# Minibinder variants against a DUF6817 domain-containing protein

The target is a DUF6817 domain-containing protein from Pseudomonadota.

Target sequence: MNAAHAALLQKLDAHVTSHSRRALLDHLQGTHDLLVEWGNEPDICVAGLFHSIYGTYAFDKRSADMSMRDEIRDVIGAEAERLVDLFCVTDRRCFYEHLGESRFSLRDIVHDRDLDLDRNTLAALIEIEVANILDQIPHRSQKKAQRAAECYADAFTRSRDYISPAAAGAAERCFNAVLTEWGRFNGDRSI

Starting binder sequence: MIKAKILGAKILEDAGGSLLWAAQAIDLLVEDDDEIEIVDPDSGESSPPLTIDELFAVAEELEKSDGPPDYERVFAVAARVVERSRAQ

The two are predicted to dock like this:
């Protein structure tokens, strides 16, 4: 993480904000690190580092508001900020409904509008979501990890032509490990 | 304490969304003892406070039944789930 990005995240209180038994900063850094490991372009990796700063549709809590948009763009770049904005405002279910489409709209659930997006933007958003989910699973209970695998495994498999091969492989390994551990756990504990 | 206000109920209303998908979106973000409310964005009315496991149970019951897709039904199901899960 470069010094300007670290300073911005400190200004936004990411280092002290609790997130699922972790500081929010640890999750943001972990998401970024997965995207780097998978060979993504810098703008996608930086978008992963900042992916929840405007909030999410499930949490009406945010580290920044839209009045800070120009400052954030100056620090992380306009393309990374564009991806962060899109990631924060979209219903992630809609990502997977548009697989295979050459032109498509995503629903902006915050502003009640449709966003006309291209395939490359959708691919970046799904890649970030894979990193977001995979960073969290090792830090959650077996029950939550299993629910995540049941929810996302098919969606990520269907997305394999959109996401990097490394992301697809990482997701497959993660979910196979989760489902094998769950089956062994339940089988060993059963009568 | 209430940790989340569910845009999932708004998605159910506006986009024909699934409360189950909304529950999964927050599952990794919350602890098991956190309180979650489903909020009708028009009236401001809320469900009883739910745990994440109760939210999943509400979502699953709504997926199985043929009731109308509105907040009155959602809140009625939520009340039943809370009563059922907290009884011995």
């Amino acid at each position: 993480m470069n010094a300007a990005h670290a300073a911005l995240l400190q200004k936004l209180d990411a280092h002290v904000t609790s997130h699922s038994r972790r500081a929010l900063l640890d999750h943001l850094q972990g998401t970024h690190d997965l995207l780097v490991e998978w060979g993504n372009e810098p703008d996608i990796c930086v978008a992963g580092l900042f992916h929840s700063i405007y909030g999410t549709y499930a949490f009406d809590k945010r580290s920044a508001d839209m009045s800070m948009r120009d400052e954030i763009r100056d620090v992380i770049g306009a393309e990374a900020e564009r991806l962060v904005d899109l990631f924060c405002v979209t219903d992630r279910r809609c990502f997977y409904e548009h697989l295979g489409e050459s032109r498509f709209s995503l629903r902006d659930i915050v502003h009640d509008r449709d966003l006309d997006l291209d395939r490359n933007t959708l691919a970046a958003l799904i890649e970030i979501e894979v990193a977001n989910i995979l960073d969290q699973i090792p830090h959650r209970s077996q029950k939550k990890a299993q629910r995540a695998a049941e929810c996302y495994a098919d969606a990520f498999t269907r997305s394999r032509d959109y996401i990097s091969p490394a992301a697809a492989g990482a997701a497959e390994r993660c979910f196979n490990a989760v489902l094998t551990e769950w089956g062994r756990f339940n089988g060993d504990r059963s009568i | 304490m209430i940790k989340a206000k569910i845009l999932g109920a708004k998605i159910l209303e506006d986009a024909g969304g699934s409360l189950l998908w909304a529950a999964q979106a927050i599952d990794l973000l919350v602890e098991d003892d956190d309180e979650i409310e489903i909020v009708d964005p028009d009236s401001g009315e809320s469900s009883p406070p739910l745990t994440i496991d109760e939210l999943f149970a509400v979502a699953e019951e709504l997926e199985k039944s043929d009731g109308p897709p509105d907040y009155e039904r959602v809140f009625a199901v939520a009340a039943r789930v809370v009563e059922r899960s907290r009884a011995q």

All structures and binding outcomes below are predicted by computation, and none has been measured.

## 1. Binder replacements G8I and V30W

The G8I/V30W mutant is computed to be strongly unfavorable relative to the starting design, which remains the template. Binder G8 lies in a loop without a stable target contact, while V30, in another loop, makes backbone hydrogen bonds to target R140 and K144. The mutant cannot be placed reliably on the target, so its contacts are unknown. Isoleucine may restrict a turn that needs glycine, or tryptophan may crowd the bonded loop.

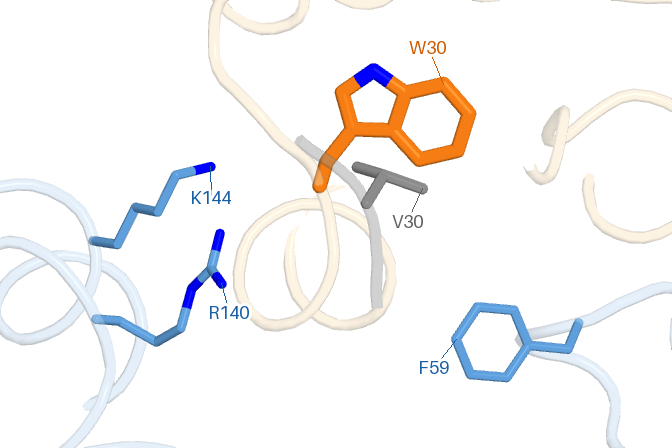
Binder V30W is shown with target F59, R140 and K144, with the old side chain in gray, the new one in orange and target residues in blue, as in every close-up. In every panel, a dashed line is a polar contact in that particular model; the description keeps to bonds found in a majority of the models.

## 2. Binder replacements A4V, G17K and L29S

Together, A4V, G17K and L29S are computed to be favorable, and this mutant becomes the template. In helix 2, binder L29 only grazes target H19, S20 and Q136, whereas the smaller S29 rests against H19 and F59. On strand 1, A4V trades contact with target F59 for a faint one with A58, and K17, in helix 2, finds no lasting partner.

Binder W21 loses target C151, but binder L28 gains contacts with target I137 and K144 and a backbone hydrogen bond to R140. A smaller neighbor may let L28 settle deeper, although no replacement is tested alone.

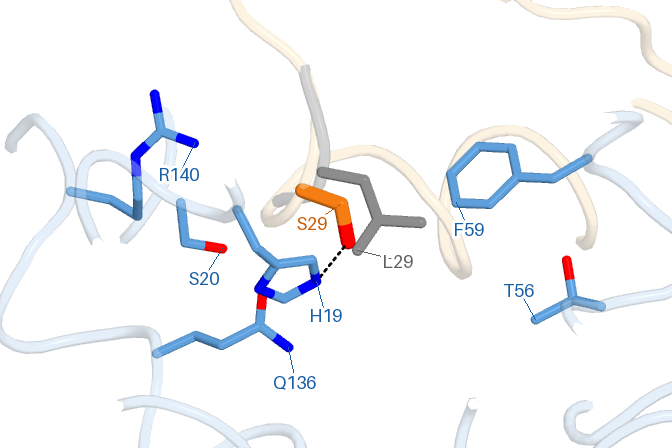
Binder L29S is shown with target H19, S20, F59, Q136 and R140.

## 3. Binder replacements D27T and E31D

The combination of D27T and E31D is computed to be unfavorable and is not retained. Binder D27, in helix 2, forms salt bridges with target K144 and R147. T27 keeps the backbone hydrogen bond to K144 and touches R147, but has no charge to pair with either. In the following loop, binder D31 preserves the salt bridges that E31 makes with target R21 and R140. The lost charge at position 27 is therefore the likelier cause.

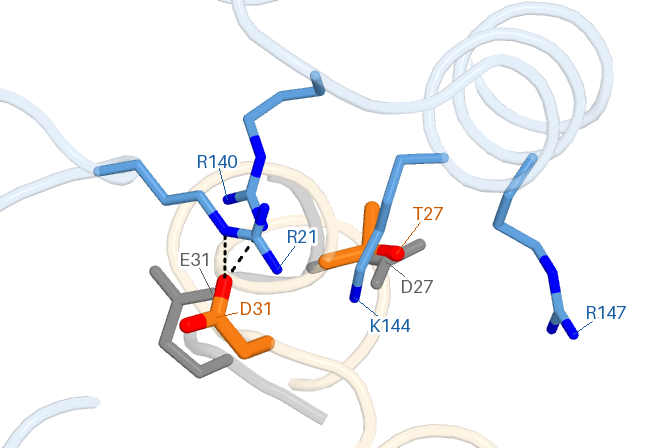
Binder E31D and D27T are shown with target R21, R140, K144 and R147.

## 4. Binder replacements K5R, A25R and D27M

With K5R, A25R and D27M, the change is computed to be unfavorable, and the template stands. Binder M27 lies against target R147, A148 and C151, but again lacks the salt bridges of aspartate. Binder R25, in helix 2, reaches target Y57 while bringing a positive charge close to target R92. K5R, in a loop, gives up a salt bridge to target D60, and binder L28 loses target I137. Poorer charge matching plausibly outweighs the added nonpolar contact.

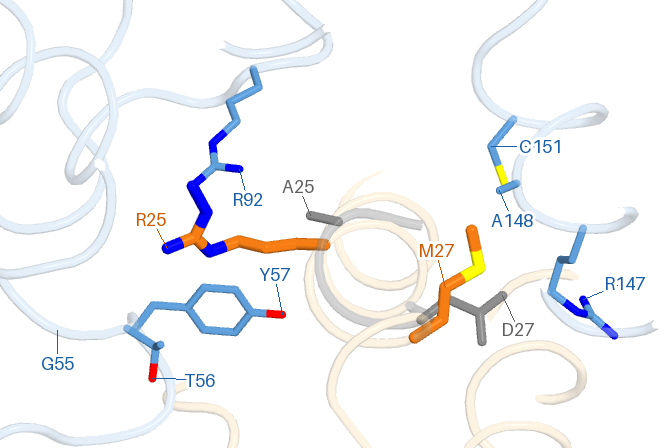
Binder D27M and A25R are shown with target Y57, R92, R147, A148 and C151.

## 5. Binder replacements E31V, D32Q and I52E

Introducing E31V, D32Q and I52E is computed to be strongly unfavorable, so none is kept. In the template, binder loop residue E31 pairs with target R21 and R140, and D32 pairs with target K144. Binder I52, in helix 3, only skims target K144 and R147. No dependable binding mode emerges for the mutant. Neutralizing the acidic loop may remove an electrostatic anchor, though a charge at position 52 could also disturb the binder's fold.

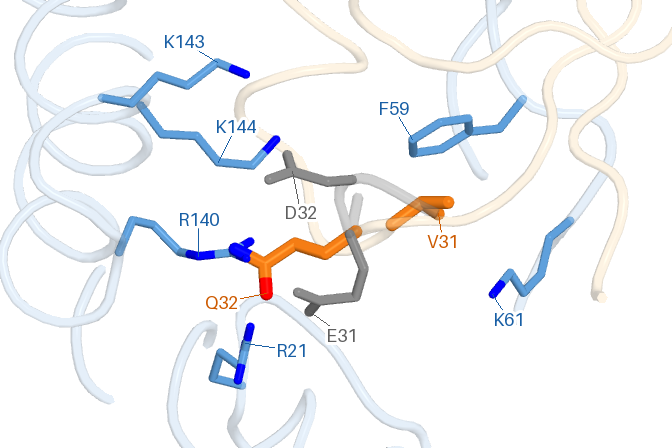
Binder D32Q and E31V, with the mutant laid onto the template's pose, are shown with target R21, R140, K143 and K144.

## 6. Binder replacements I26L, I52F and D53E

The I26L/I52F/D53E mutant is computed to be unfavorable and is set aside. Binder L26, in helix 2, keeps target F59 and adds A58. In helix 3, E53 retains the salt bridges of D53 to target K143 and R147, and F52 stays at the margin of the interface. Binder L28 loses its backbone hydrogen bond to target S20, but these small differences do not clearly explain the result.

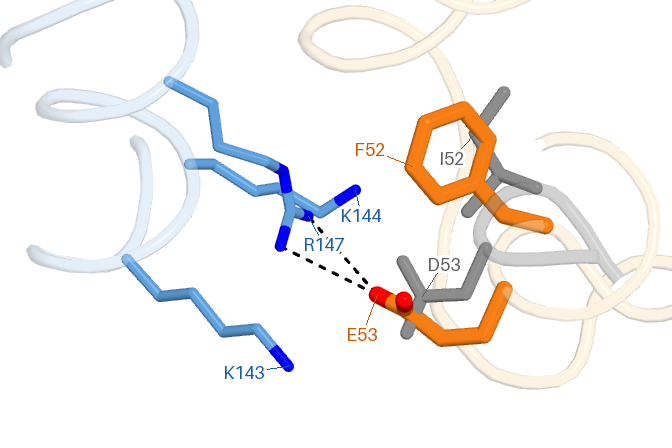
Binder D53E and I52F are shown with target K143, K144 and R147.

## 7. Binder replacements K5R and L28Y

Pairing K5R with L28Y is computed to be unfavorable, leaving the template unchanged. Binder L28 occupies a pocket lined by target I133, Q136, I137, R140, K144 and A148, with backbone hydrogen bonds to S20 and R140. Y28 loses those bonds and touches only target H27 and Q136, suggesting that the ring fits the pocket poorly. Binder R5 exchanges the salt bridge to target D60 for a backbone hydrogen bond with A58, and sits near the like-charged target R62. Binder K17 gains contact with target R93.

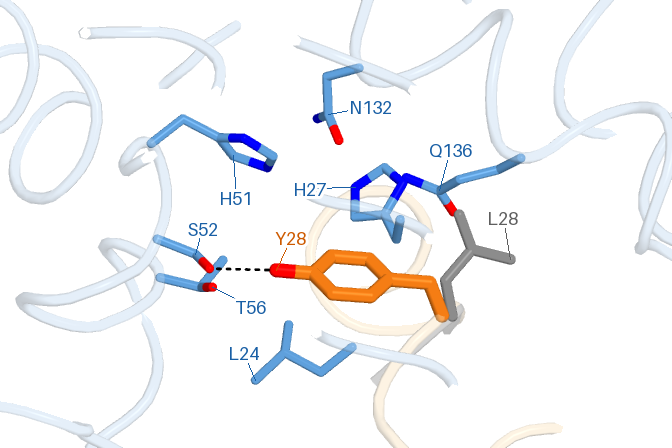
Binder L28Y, with the template laid onto the new pose, is shown with target H27, H51, N132 and Q136.

## 8. Binder replacements K5R and Q24H

K5R combined with Q24H is computed to be favorable, and both enter the template. Binder Q24, in helix 2, hydrogen-bonds to target R93 and Y152 and touches C151. H24 instead lies against target R147, C151 and Y152, a surface that may suit a flat ring. Target R93 now forms a salt bridge with binder D14 and contacts K17, while binder W21 regains target C151.

Binder R5 loses the salt bridge to target D60 and merely brushes Y57. Since K5R also occurs in mutants 4 and 7, Q24H is the more plausible source of the gain, but it is not isolated.

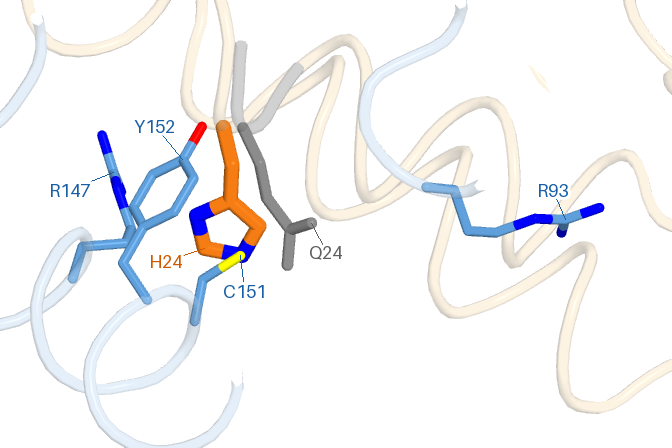
Binder Q24H is shown with target R93, R147, C151 and Y152.

## 9. Binder replacements L7P, A22L and A25I

The net effect of L7P, A22L and A25I is computed to be neutral, and they are not adopted. Binder P7 keeps the loop's contact with target I109. In helix 2, L22 meets target Y57 and A58 and I25 meets Y57, where the alanines make only glancing contact. Meanwhile, binder D14, K17 and S18 all lose target R93. The gains and losses may cancel.

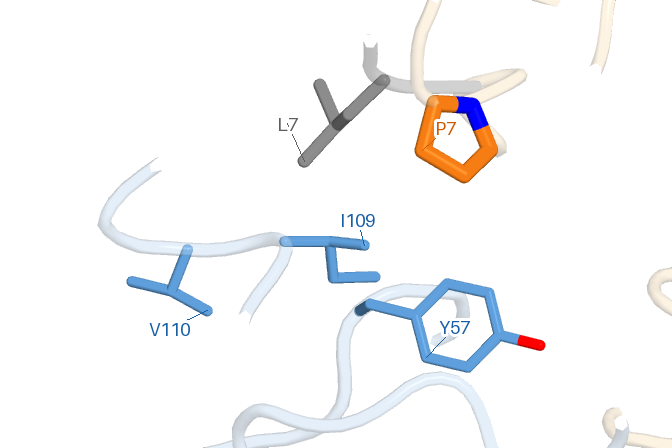
Binder L7P is shown with target Y57, I109 and V110.

## 10. Binder replacements K3E, V4I and L50M

The mutant carrying K3E, V4I and L50M is computed to be neutral, so the template is retained. On strand 1, binder K3 touches target D60, and E3 places a like charge beside it. Binder I4 grazes target A58 as V4 does, and loop position 50 has no persistent target contact with either side chain. Binder I26 loses target A58. The tolerated charge reversal suggests that this edge of the interface contributes little.

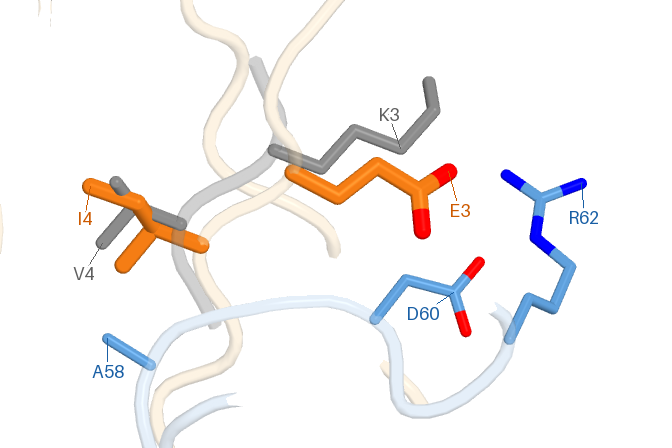
Binder K3E and V4I are shown with target A58, D60 and R62.

## 11. Binder replacements V4T, D27E and L28F

V4T, D27E and L28F are jointly computed to be strongly unfavorable and are discarded. Like tyrosine earlier, binder F28 leaves the leucine pocket for target H27 and Q136. Binder E27 pairs with target R140 and K144, losing R147 and the backbone bond to K144. The binder shifts, bringing its T4 and A22 against target F59 while its L7, I26 and E31 lose contact with target I109, A58 and R21, respectively. Enlarging adjacent anchor residues probably disrupts the seating of helix 2.

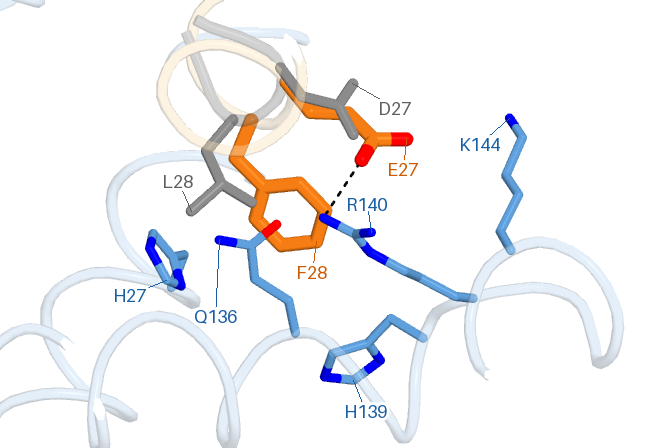
Binder L28F and D27E, with the template laid onto the new pose, are shown with target H27, Q136, R140 and K144.

## 12. Binder replacements L7Y, H24D and S29D

For L7Y, H24D and S29D, the outcome is computed to be unfavorable, and the template is kept. Binder Y7 maintains contact with target I109. Binder D24 retains target C151 but loses R147 and Y152, while D29 keeps the hydrogen bond of S29 to target Q136 but loses F59. Binder W21 adds target C94, yet binder D14, K17 and S18 disengage from target R93. Aspartate seems a poor partner for these aromatic surfaces, even on a largely basic site.

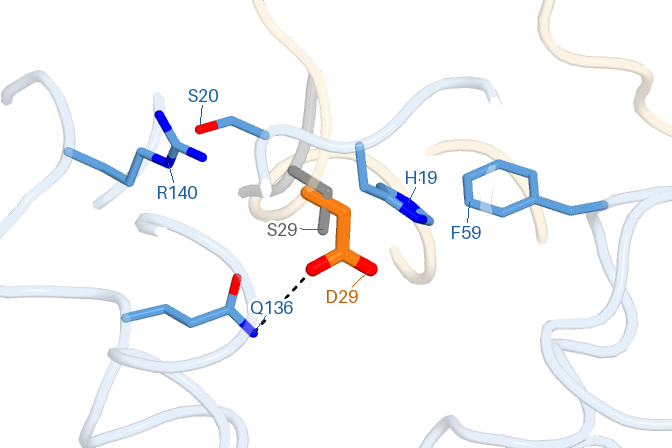
Binder S29D is shown with target H19, S20, F59, Q136 and R140.

## 13. Binder replacements I2V and E31D

The I2V/E31D pair is computed to be neutral and is not carried forward. Binder V2, on strand 1, no longer reaches target F59. Binder D31 rests less closely against target R21 but keeps the salt bridges to R21 and R140. Charge thus appears to matter more than length at position 31, which supports D27T as the liability in mutant 3.

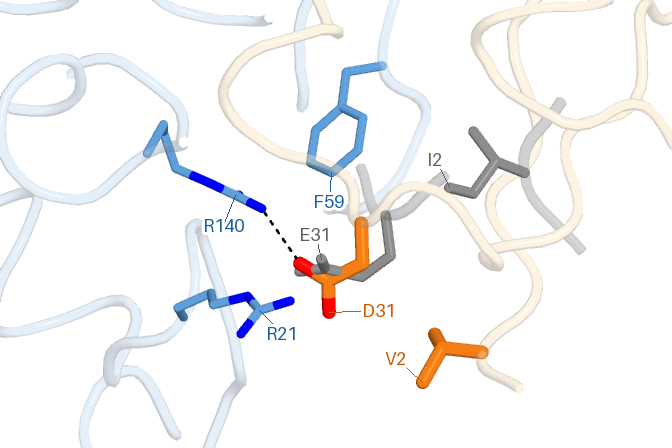
Binder E31D and I2V are shown with target R21, F59 and R140.

## 14. Binder replacements L28D and V30Y

A mutant with L28D and V30Y is computed to be strongly unfavorable and does not replace the template. Binder D28 forms a salt bridge with target R140 but abandons the nonpolar I133, I137 and A148. Binder Y30 lacks the backbone hydrogen bond to target K144 and makes only slight contacts. The binder moves, and its E31 loses target R21 and R140. The new ion pair apparently cannot compensate for an emptied pocket and a displaced loop.

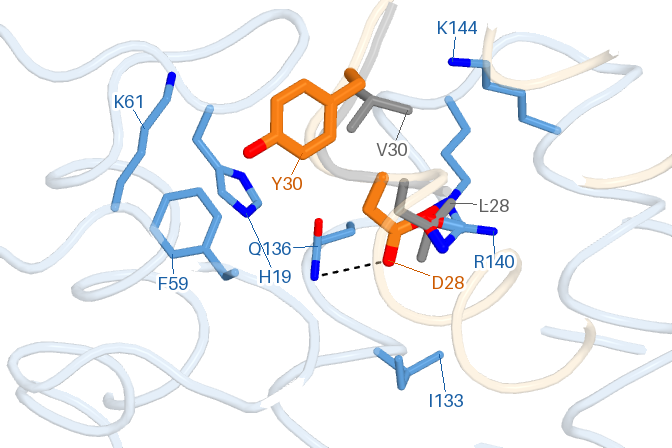
Binder L28D and V30Y are shown with target I133, Q136, R140 and K144.

## 15. Binder replacements D14Y, A22G and L28F

Combining D14Y, A22G and L28F is computed to be unfavorable, and the template again stands. Binder Y14 trades the loop's salt bridge with target R93 for contact with Y57, R93 and I109. Binder G22 stays marginal and may destabilize helix 2. Here binder F28 partly occupies the pocket, touching target I133, Q136, R140 and Y152, but loses I137, K144, A148 and the backbone bonds. The pose changes, detaching binder I2, L7 and S18 from target F59, I109 and R93, respectively. The pocket seems to admit a ring only at the expense of other contacts.

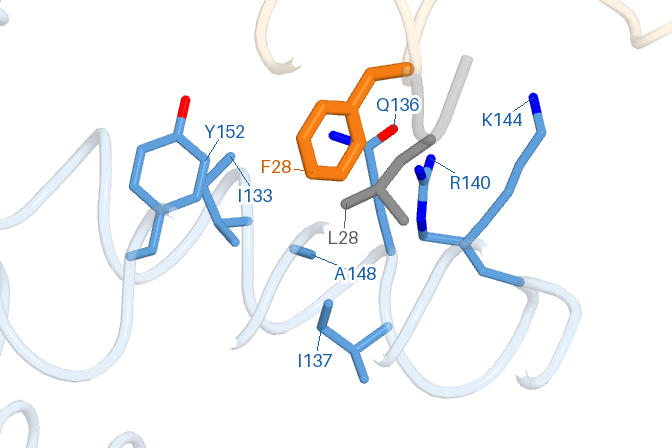
Binder L28F is shown with target I133, Q136, I137, R140, K144, A148 and Y152.

## Final design and what the predictions favor

Mutant 8, carrying A4V, K5R, G17K, Q24H and L29S, is the best design. It is computed to be far more favorable than the start, with a confidently modelled interface.

Final binder sequence: MIKVRILGAKILEDAGKSLLWAAHAIDLSVEDDDEIEIVDPDSGESSPPLTIDELFAVAEELEKSDGPPDYERVFAVAARVVERSRAQ

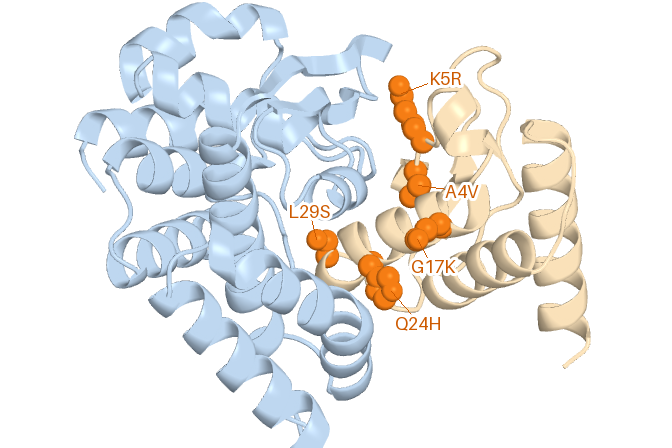
The final complex is shown with the target in pale blue, the binder in pale orange and side chains that differ from the start as orange spheres.

The predictions favor an interface centered on binder helix 2 and the loop after it. Leucine suits position 28, in the pocket around target I133, I137 and A148. The best design also has histidine at 24 against target R147, C151 and Y152, and a small serine at 29 beside F59 and Q136. Binder W21, never replaced, contacts target R92, R93, Y96, C151 and Y152.

Around this core, the predictions favor acidic binder residues facing basic target residues: D27 for K144 and R147, glutamate or aspartate at 31 for R21 and R140, D32 for K144, and D53 for K143 and R147. Peripheral binder positions 2 to 4, 7 and 50 appear more tolerant.

Although every replacement is tested in combination, the predictions argue against aromatic or acidic residues at binder position 28, bulky aromatics at 30, aspartates at 24 and 29, and loss of negative charge at 27, 31 and 32.